The target is bacterial leucyl/phenylalanyl-tRNA--protein transferase: MARKRSETLDPLLVLNAYAQGIFPMADEDGQIRWYAPDPRAILEHANLRVSRSLRSTIRKRRYEIRMDTSFEQVMRACGARSETWINEEFIQTYTLLHQSGHAHSVEAWQGKHMVGGLYGVTIGGAFMGESMFSTASDASKVCLVALVEHLQARGYTLHDTQFTTPHLLTLGVSEIPRSLYEQRLRHAIMLPCQWSD

The starting nanobody, numbered sequentially like the target: QVQLQESGGGLVQAGGSLRLSCAASGSISSLIIMTWYRQAPGKQREWVATMLFLDLTYYASSVEGRFTLSRDNAKNTVYLQMNSLKPEDTAVYYCNLKVYGKNYWGQGTQVTVSS

Folding the sequences together gives this model.
Amino acid sequence: MARKRSETLDPLLVLNAYAQGIFPMADEDGQIRWYAPDPRAILEHANLRVSRSLRSTIRKRRYEIRMDTSFEQVMRACGARSETWINEEFIQTYTLLHQSGHAHSVEAWQGKHMVGGLYGVTIGGAFMGESMFSTASDASKVCLVALVEHLQARGYTLHDTQFTTPHLLTLGVSEIPRSLYEQRLRHAIMLPCQWSD
Amino acid sequence: QVQLQESGGGLVQAGGSLRLSCAASGSISSLIIMTWYRQAPGKQREWVATMLFLDLTYYASSVEGRFTLSRDNAKNTVYLQMNSLKPEDTAVYYCNLKVYGKNYWGQGTQVTVSS
């Protein structure tokens, strides 16, 4: 029986889409759709909100932060939620992006247990945050703070979150017009930022 | 380890053309970002042009329509064709290649445009 594919999550196609402000998600029926929201959600790093309890958690070093040690596991943990768009095709494609240096994970650990994490795509000085998970109090938020510190230290200039949610609003995420996002993206992707030495 | 060698700079009169080359050693993937920058005396380094992945190209407004990026994958070489050169294009031109998350820089090639 011949199978027909009308869509593909080819790594080169995905990276070219991100460079133009476009990203993929699976719909509820499993179809891959390509989005360019207007307005577009971003995190201005000066606007990151760190609550008193989150600051306490960080000062106490409740979690060990690691980067890029378990990228595929982070994606699987994000995809374990109901109503998720993260399927095996996404995991396979984004793992290839990670292996090529275009996708990264930030992970929160307690001993041998990964209790939170996030992942995203990078092009130049742009970071496109994809998803987060948490199984322990504030674990994903601790990852986000570590990410922001890392992006600032490495000279990244655009932190995309695609859409906002009530949760993201509490962290300082805001929306800008798509045309302004595209202008910011064009400048960011041309920067020679490097995630690690 | 990737090494970059720029070439093709020189002295040219205004209105003339030059083609810069950036040759990469070693085996590299197609998931690369290649960028030309330039730095004139006493000025900050500025972005000129970028080639992403599948020949998606972007140009600074000061060079758009005059400069063209192209690629020879068999030679691991990216070219910057510079036409209608102006004295303000005078600078040291640097190539940057990003591959596997790392940036590699060339040593630079001088372009001098006389009036």

All structures here are modelled, so every effect on binding is a prediction rather than a measurement.

The first variant is L52Y+N103L. The binder's L52 grazes target N16, A19, I123 and I189, while its N103 rests on target P192 and hydrogen-bonds to that residue's backbone and to Q194. Predicted binding drops sharply, and the nanobody can no longer be placed reliably. Leucine cannot make asparagine's side-chain hydrogen bond, a plausible cost, though the tyrosine may contribute.

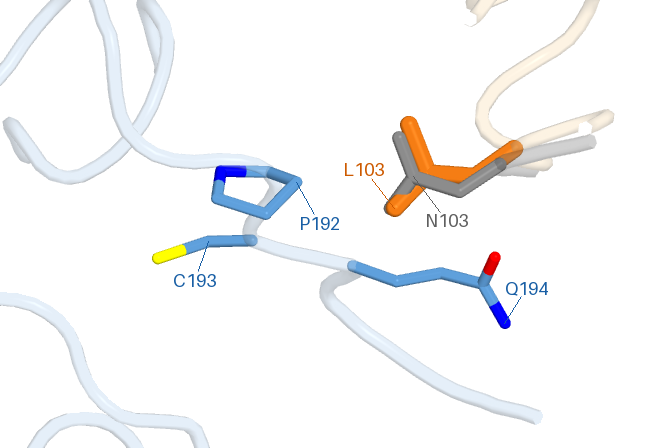
N103L beside target P192, C193 and Q194, with the old side chain gray, the new one orange and target residues blue. The close-ups each come from a single predicted structure, whose polar contacts are dashed; the text goes by what most predictions agree on, which may be fewer bonds.

L31I+N103V changes the same asparagine along with binder L31, which touches target L12, L15 and S100 and hydrogen-bonds through its backbone to H102. The pair greatly weakens the predicted interaction, leaving no trustworthy pose. Both replacements branch close to the backbone and may fit awkwardly.

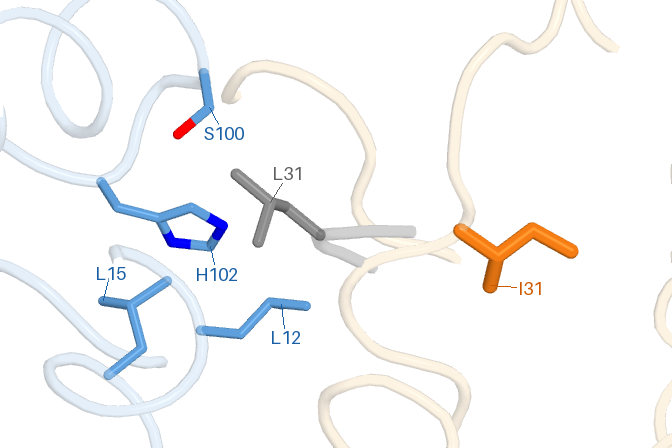
L31I laid onto the earlier pose, near target L12, L15, S100 and H102.

F53R+L54R+N103G replaces N103 and two CDR2 residues: F53, against target L12, L15, N16 and H102, and L54, against target L12. With these installed, the nanobody is expected to be a far inferior binder, its position uncertain. The arginines would bring charge to a largely greasy helix face, and glycine removes the asparagine side chain.

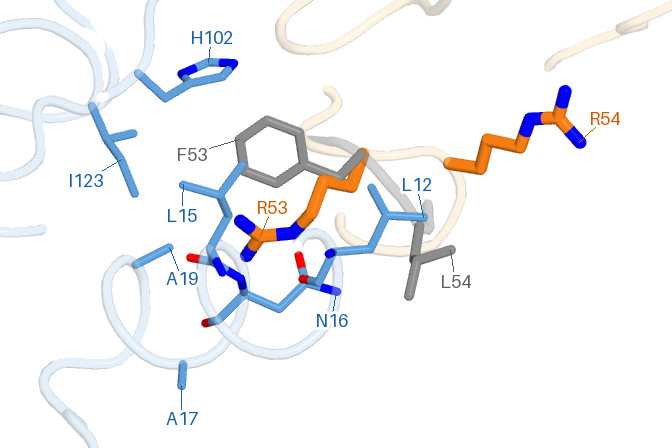
F53R+L54R laid onto the earlier pose, near target L12, L15, N16 and H102.

L31F+L52F+Y100F changes binder L31 on target L12 and L15, the loosely engaged L52, and Y100, which lies against target S100. Binding rises substantially in the model, making this the best design so far, and all three mutations carry forward. F31 reaches target P11 and leans on H102, though the backbone hydrogen bond there is lost. F52 settles against target I123 and I189, F100 keeps S100, and binder F53 gains a backbone hydrogen bond to target N16. The larger rings at 31 and 52 probably cover hydrophobic surface better, but no mutation is tested alone.

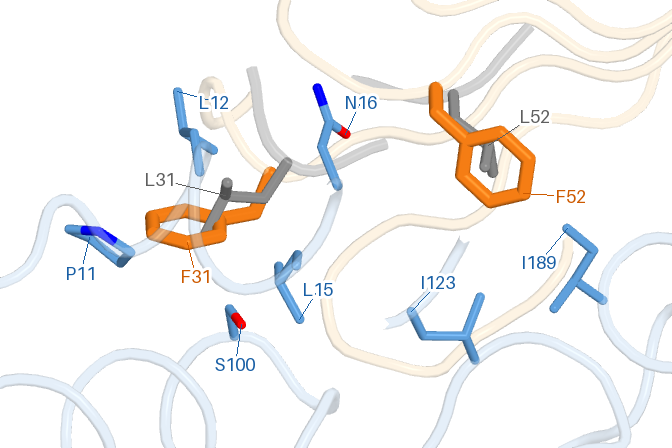
L31F+L52F with target P11, L12, L15, I123 and I189.

Next is S30L+Y58Q+G101K. Binder S30 brushes target L12, Y58 meets target I189, and the binder's G101 lies lightly against target S100, G101 and Q194. The combination severely weakens the computed interaction, and no dependable pose remains. Losing the ring on I189 or crowding a long lysine into the glycine's place could be responsible.

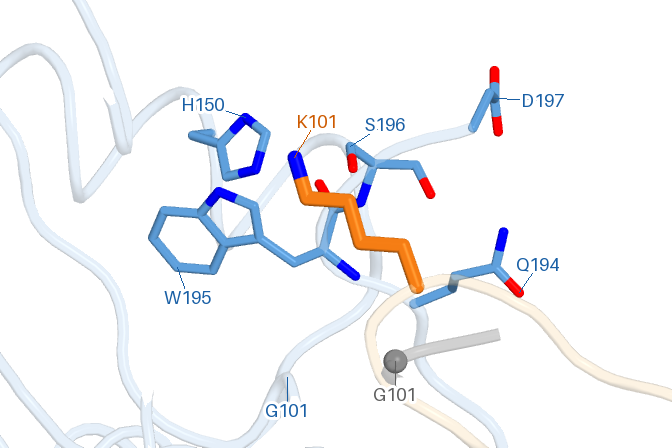
G101K laid onto the earlier pose, near target G101, Q194 and S196.

F53W+L56I alters binder F53, on target L12, L15, N16 and H102, and L56, on target N16 and Q20. This should be a much poorer binder, according to a model that cannot settle its placement. Both mutations preserve hydrophobicity, so shape is the likelier problem.

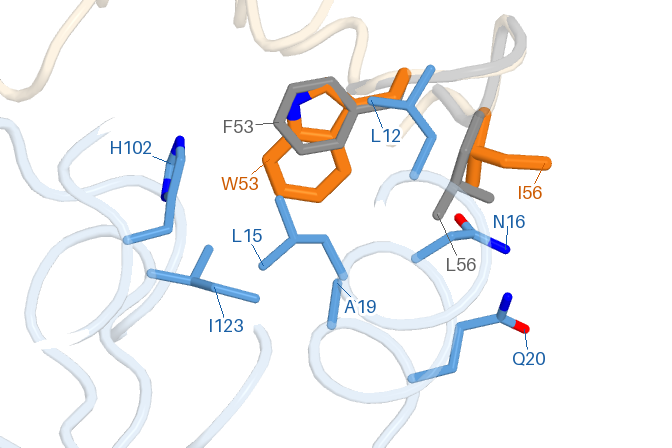
F53W+L56I with target L12, L15, N16, Q20 and H102.

In F52E+K102N, the binder gives up the ring on target I123 and I189 and a lysine that touches target Q194 and hydrogen-bonds to the backbone of S196 and D197. Predicted binding falls steeply, with no convincing complex. A carboxylate is poorly suited to two isoleucines, and asparagine may be too short to reach the target's tail.

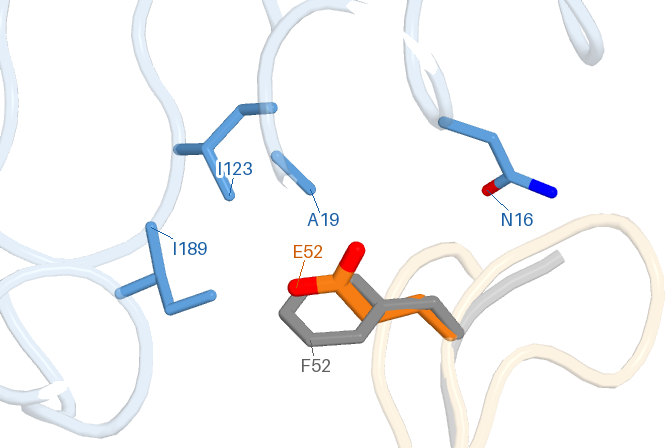
F52E laid onto the earlier pose, near target I123 and I189.

F31N+F53T replaces the two binder rings that share target L12, L15 and H102. The modelled interaction is greatly weakened and its geometry becomes uncertain. Small polar side chains would presumably leave much of this patch uncovered.

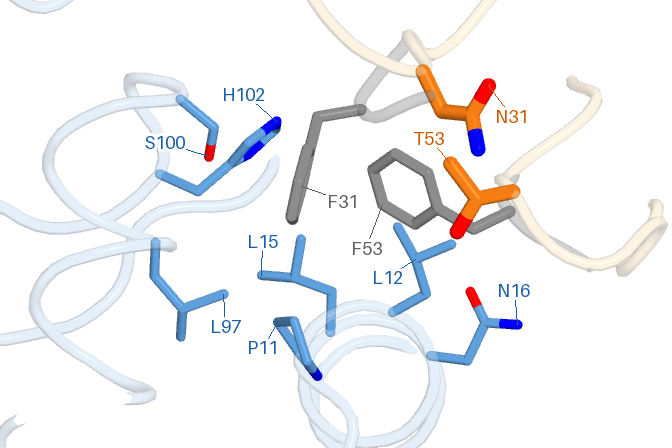
F31N+F53T laid onto the earlier pose, near target P11, L12, L15 and H102.

F100V+N103G takes binder F100 off target S100 and removes N103, which in the best design so far hydrogen-bonds to target P192 and Q194. The result is predicted to be a far inferior binder, lacking a reliable pose. Both side chains shrink, which probably loosens the hold of CDR3.

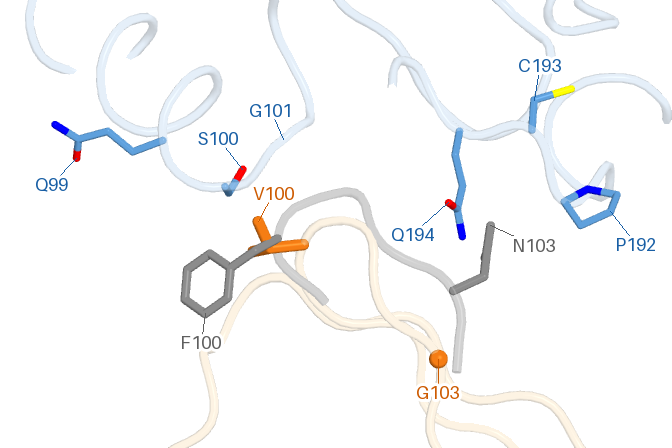
F100V+N103G with target S100, P192, C193 and Q194.

F31V+G101D+N103D changes the binder's ring beside target P11, L12 and L15, its glycine near target Q194, and its asparagine on target P192. Computed binding drops heavily, and the placement is unresolved. Valine offers less surface than phenylalanine, and aspartate, although shaped like asparagine, cannot donate a side-chain hydrogen bond to a backbone carbonyl.

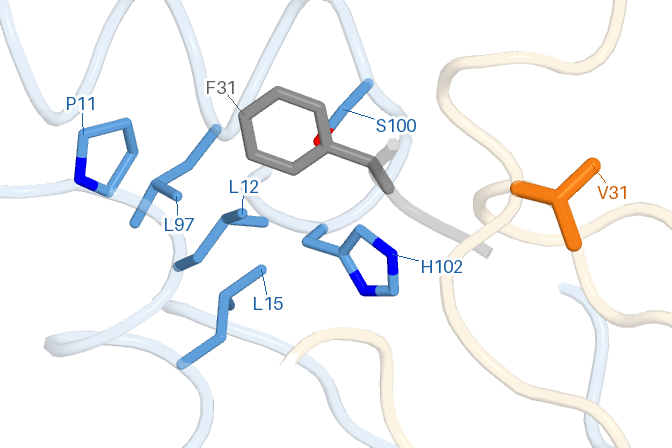
F31V laid onto the earlier pose, near target P11, L12, L15 and H102.

L54K+L56I changes binder L54, now touching target L12 and L13, and L56, on target N16 and Q20. Together they markedly weaken the predicted interaction, leaving no credible pose. Lysine puts a charge beside two leucines, but L56I has now appeared in two unfavorable pairs and may share the blame.

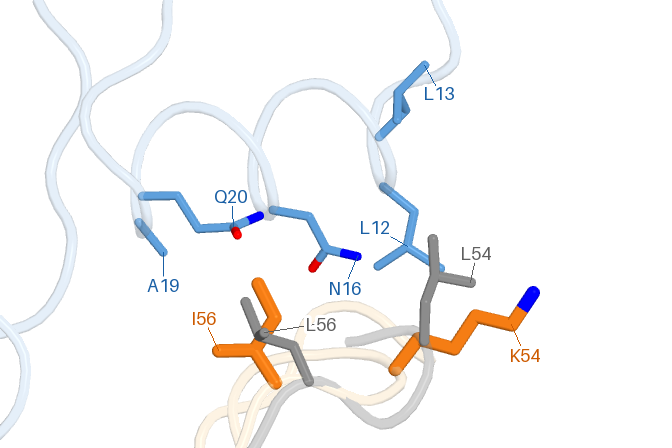
L54K+L56I with target L12, L13, N16 and Q20.

L56N+N103Y revisits the binder's contacts with target N16 and Q20 and with target P192 and Q194. With both in place, the nanobody is expected to bind far less well, and its orientation is unclear. Asparagine offers less nonpolar surface at 56, and tyrosine is probably too long to reproduce the hydrogen bonds at 103.

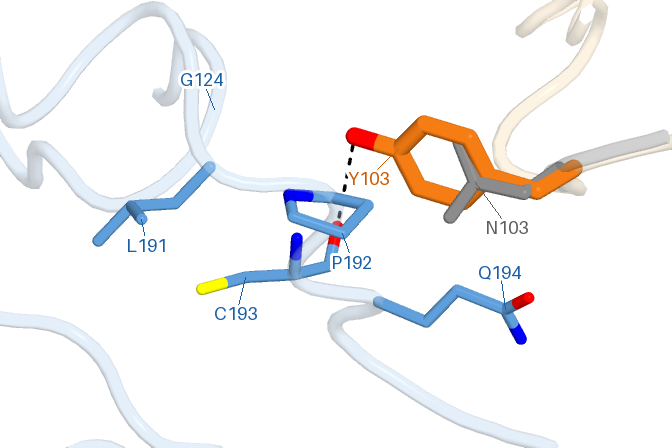
N103Y beside target P192, C193 and Q194.

F31Y+G101N changes binder F31, on target P11, L12, L15, S100 and H102, and the binder glycine that skims target S100, G101 and Q194. Binding rises in the model, and this becomes the best design so far. Y31 keeps the ring's contacts and restores the backbone hydrogen bond to target H102, while N101 hydrogen-bonds to target S196. Binder S30, F53 and L54 gain contact with target L12, I123 and N16, respectively, as L56 leaves N16 and K102 stops leaning on Q194. The added hydrogen bonds may explain the gain.

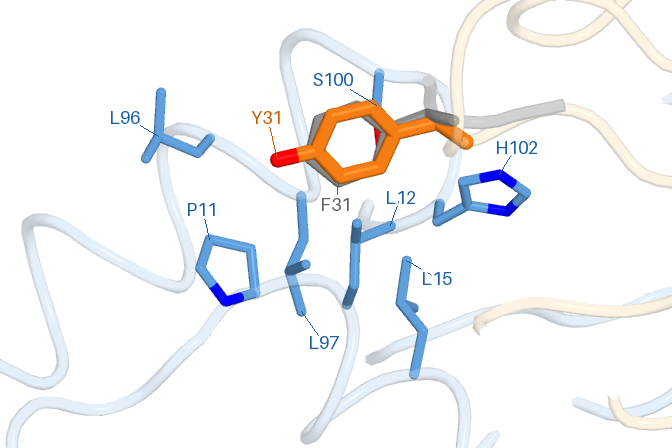
F31Y with target P11, L12, L15, S100 and H102.

F52T+Y58R replaces binder F52, on target I123 and I189, and Y58, now against target R186, I189 and M190. The pair greatly weakens the predicted interaction, and no firm pose emerges. Both rings around I189 disappear, and the new arginine may be repelled by R186.

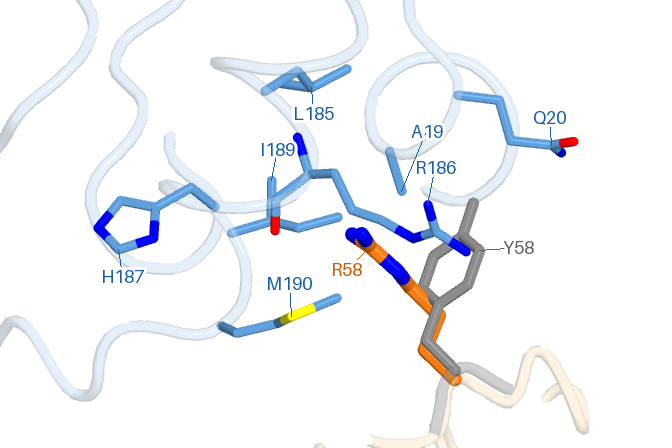
Y58R laid onto the earlier pose, near target R186, I189 and M190.

Y31F+I32D removes the hydroxyl from the binder's ring on target P11, L12, L15, S100 and H102, and changes binder I32, which has no steady target contact. This is predicted to be a superior binder, and both mutations are kept. F31 retains the same contacts, including the backbone hydrogen bond to target H102, so the hydroxyl looks dispensable. D32 makes no steady contact either, and binder Y58 loses target M190, so the contacts do not explain the improvement.

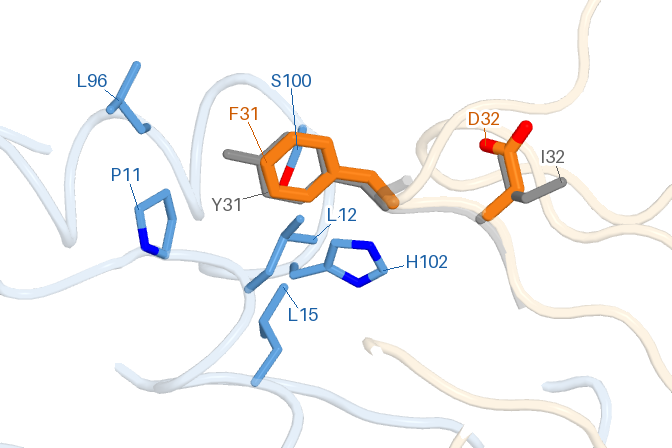
Y31F+I32D with target P11, L12, L15, S100 and H102.

That variant is the best overall. It carries L31F+I32D+L52F+Y100F+G101N relative to the start, with far better predicted binding and a confidently modelled interface: QVQLQESGGGLVQAGGSLRLSCAASGSISSFDIMTWYRQAPGKQREWVATMFFLDLTYYASSVEGRFTLSRDNAKNTVYLQMNSLKPEDTAVYYCNLKVFNKNYWGQGTQVTVSS

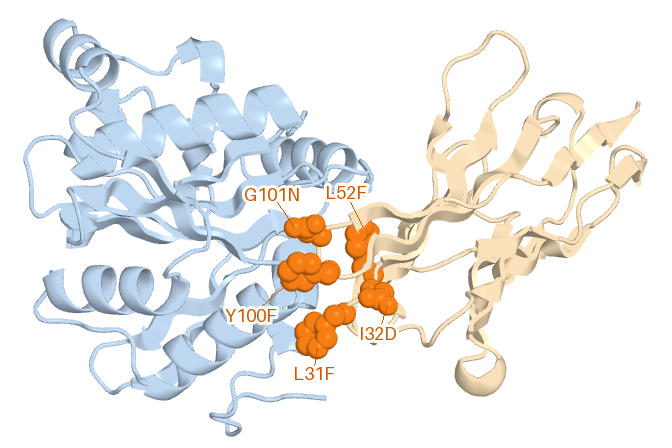
The final complex, target pale blue and binder pale orange, with side chains that differ from the start as orange spheres.

The predictions favor a binder that covers the target's hydrophobic surface and hydrogen-bonds to its C-terminal tail. The target helix around L12 and L15 suits phenylalanine or tyrosine at binder position 31, phenylalanine at 53 and leucine at 54, with leucine at 56 beside target Q20. Target I123 and I189 suit phenylalanine at 52, and binder Y58 also covers I189. Binder F100 lies over target Q99 to G101.

Along the tail, the models favor asparagine at binder 101 for target S196, and at 103 for target P192 to Q194. Binder Y37 and K98 hydrogen-bond to the backbone of target M190 and C193, while W47 and W105 rest on M190 and P192, although these four binder residues are never varied.

The predictions argue against charged or small polar residues on the hydrophobic patches, early branching at 31 or 56, tryptophan at 53, lysine or aspartate at 101, and replacing binder K102 or N103. Since every variant combines mutations, these preferences are inferred from the overall pattern.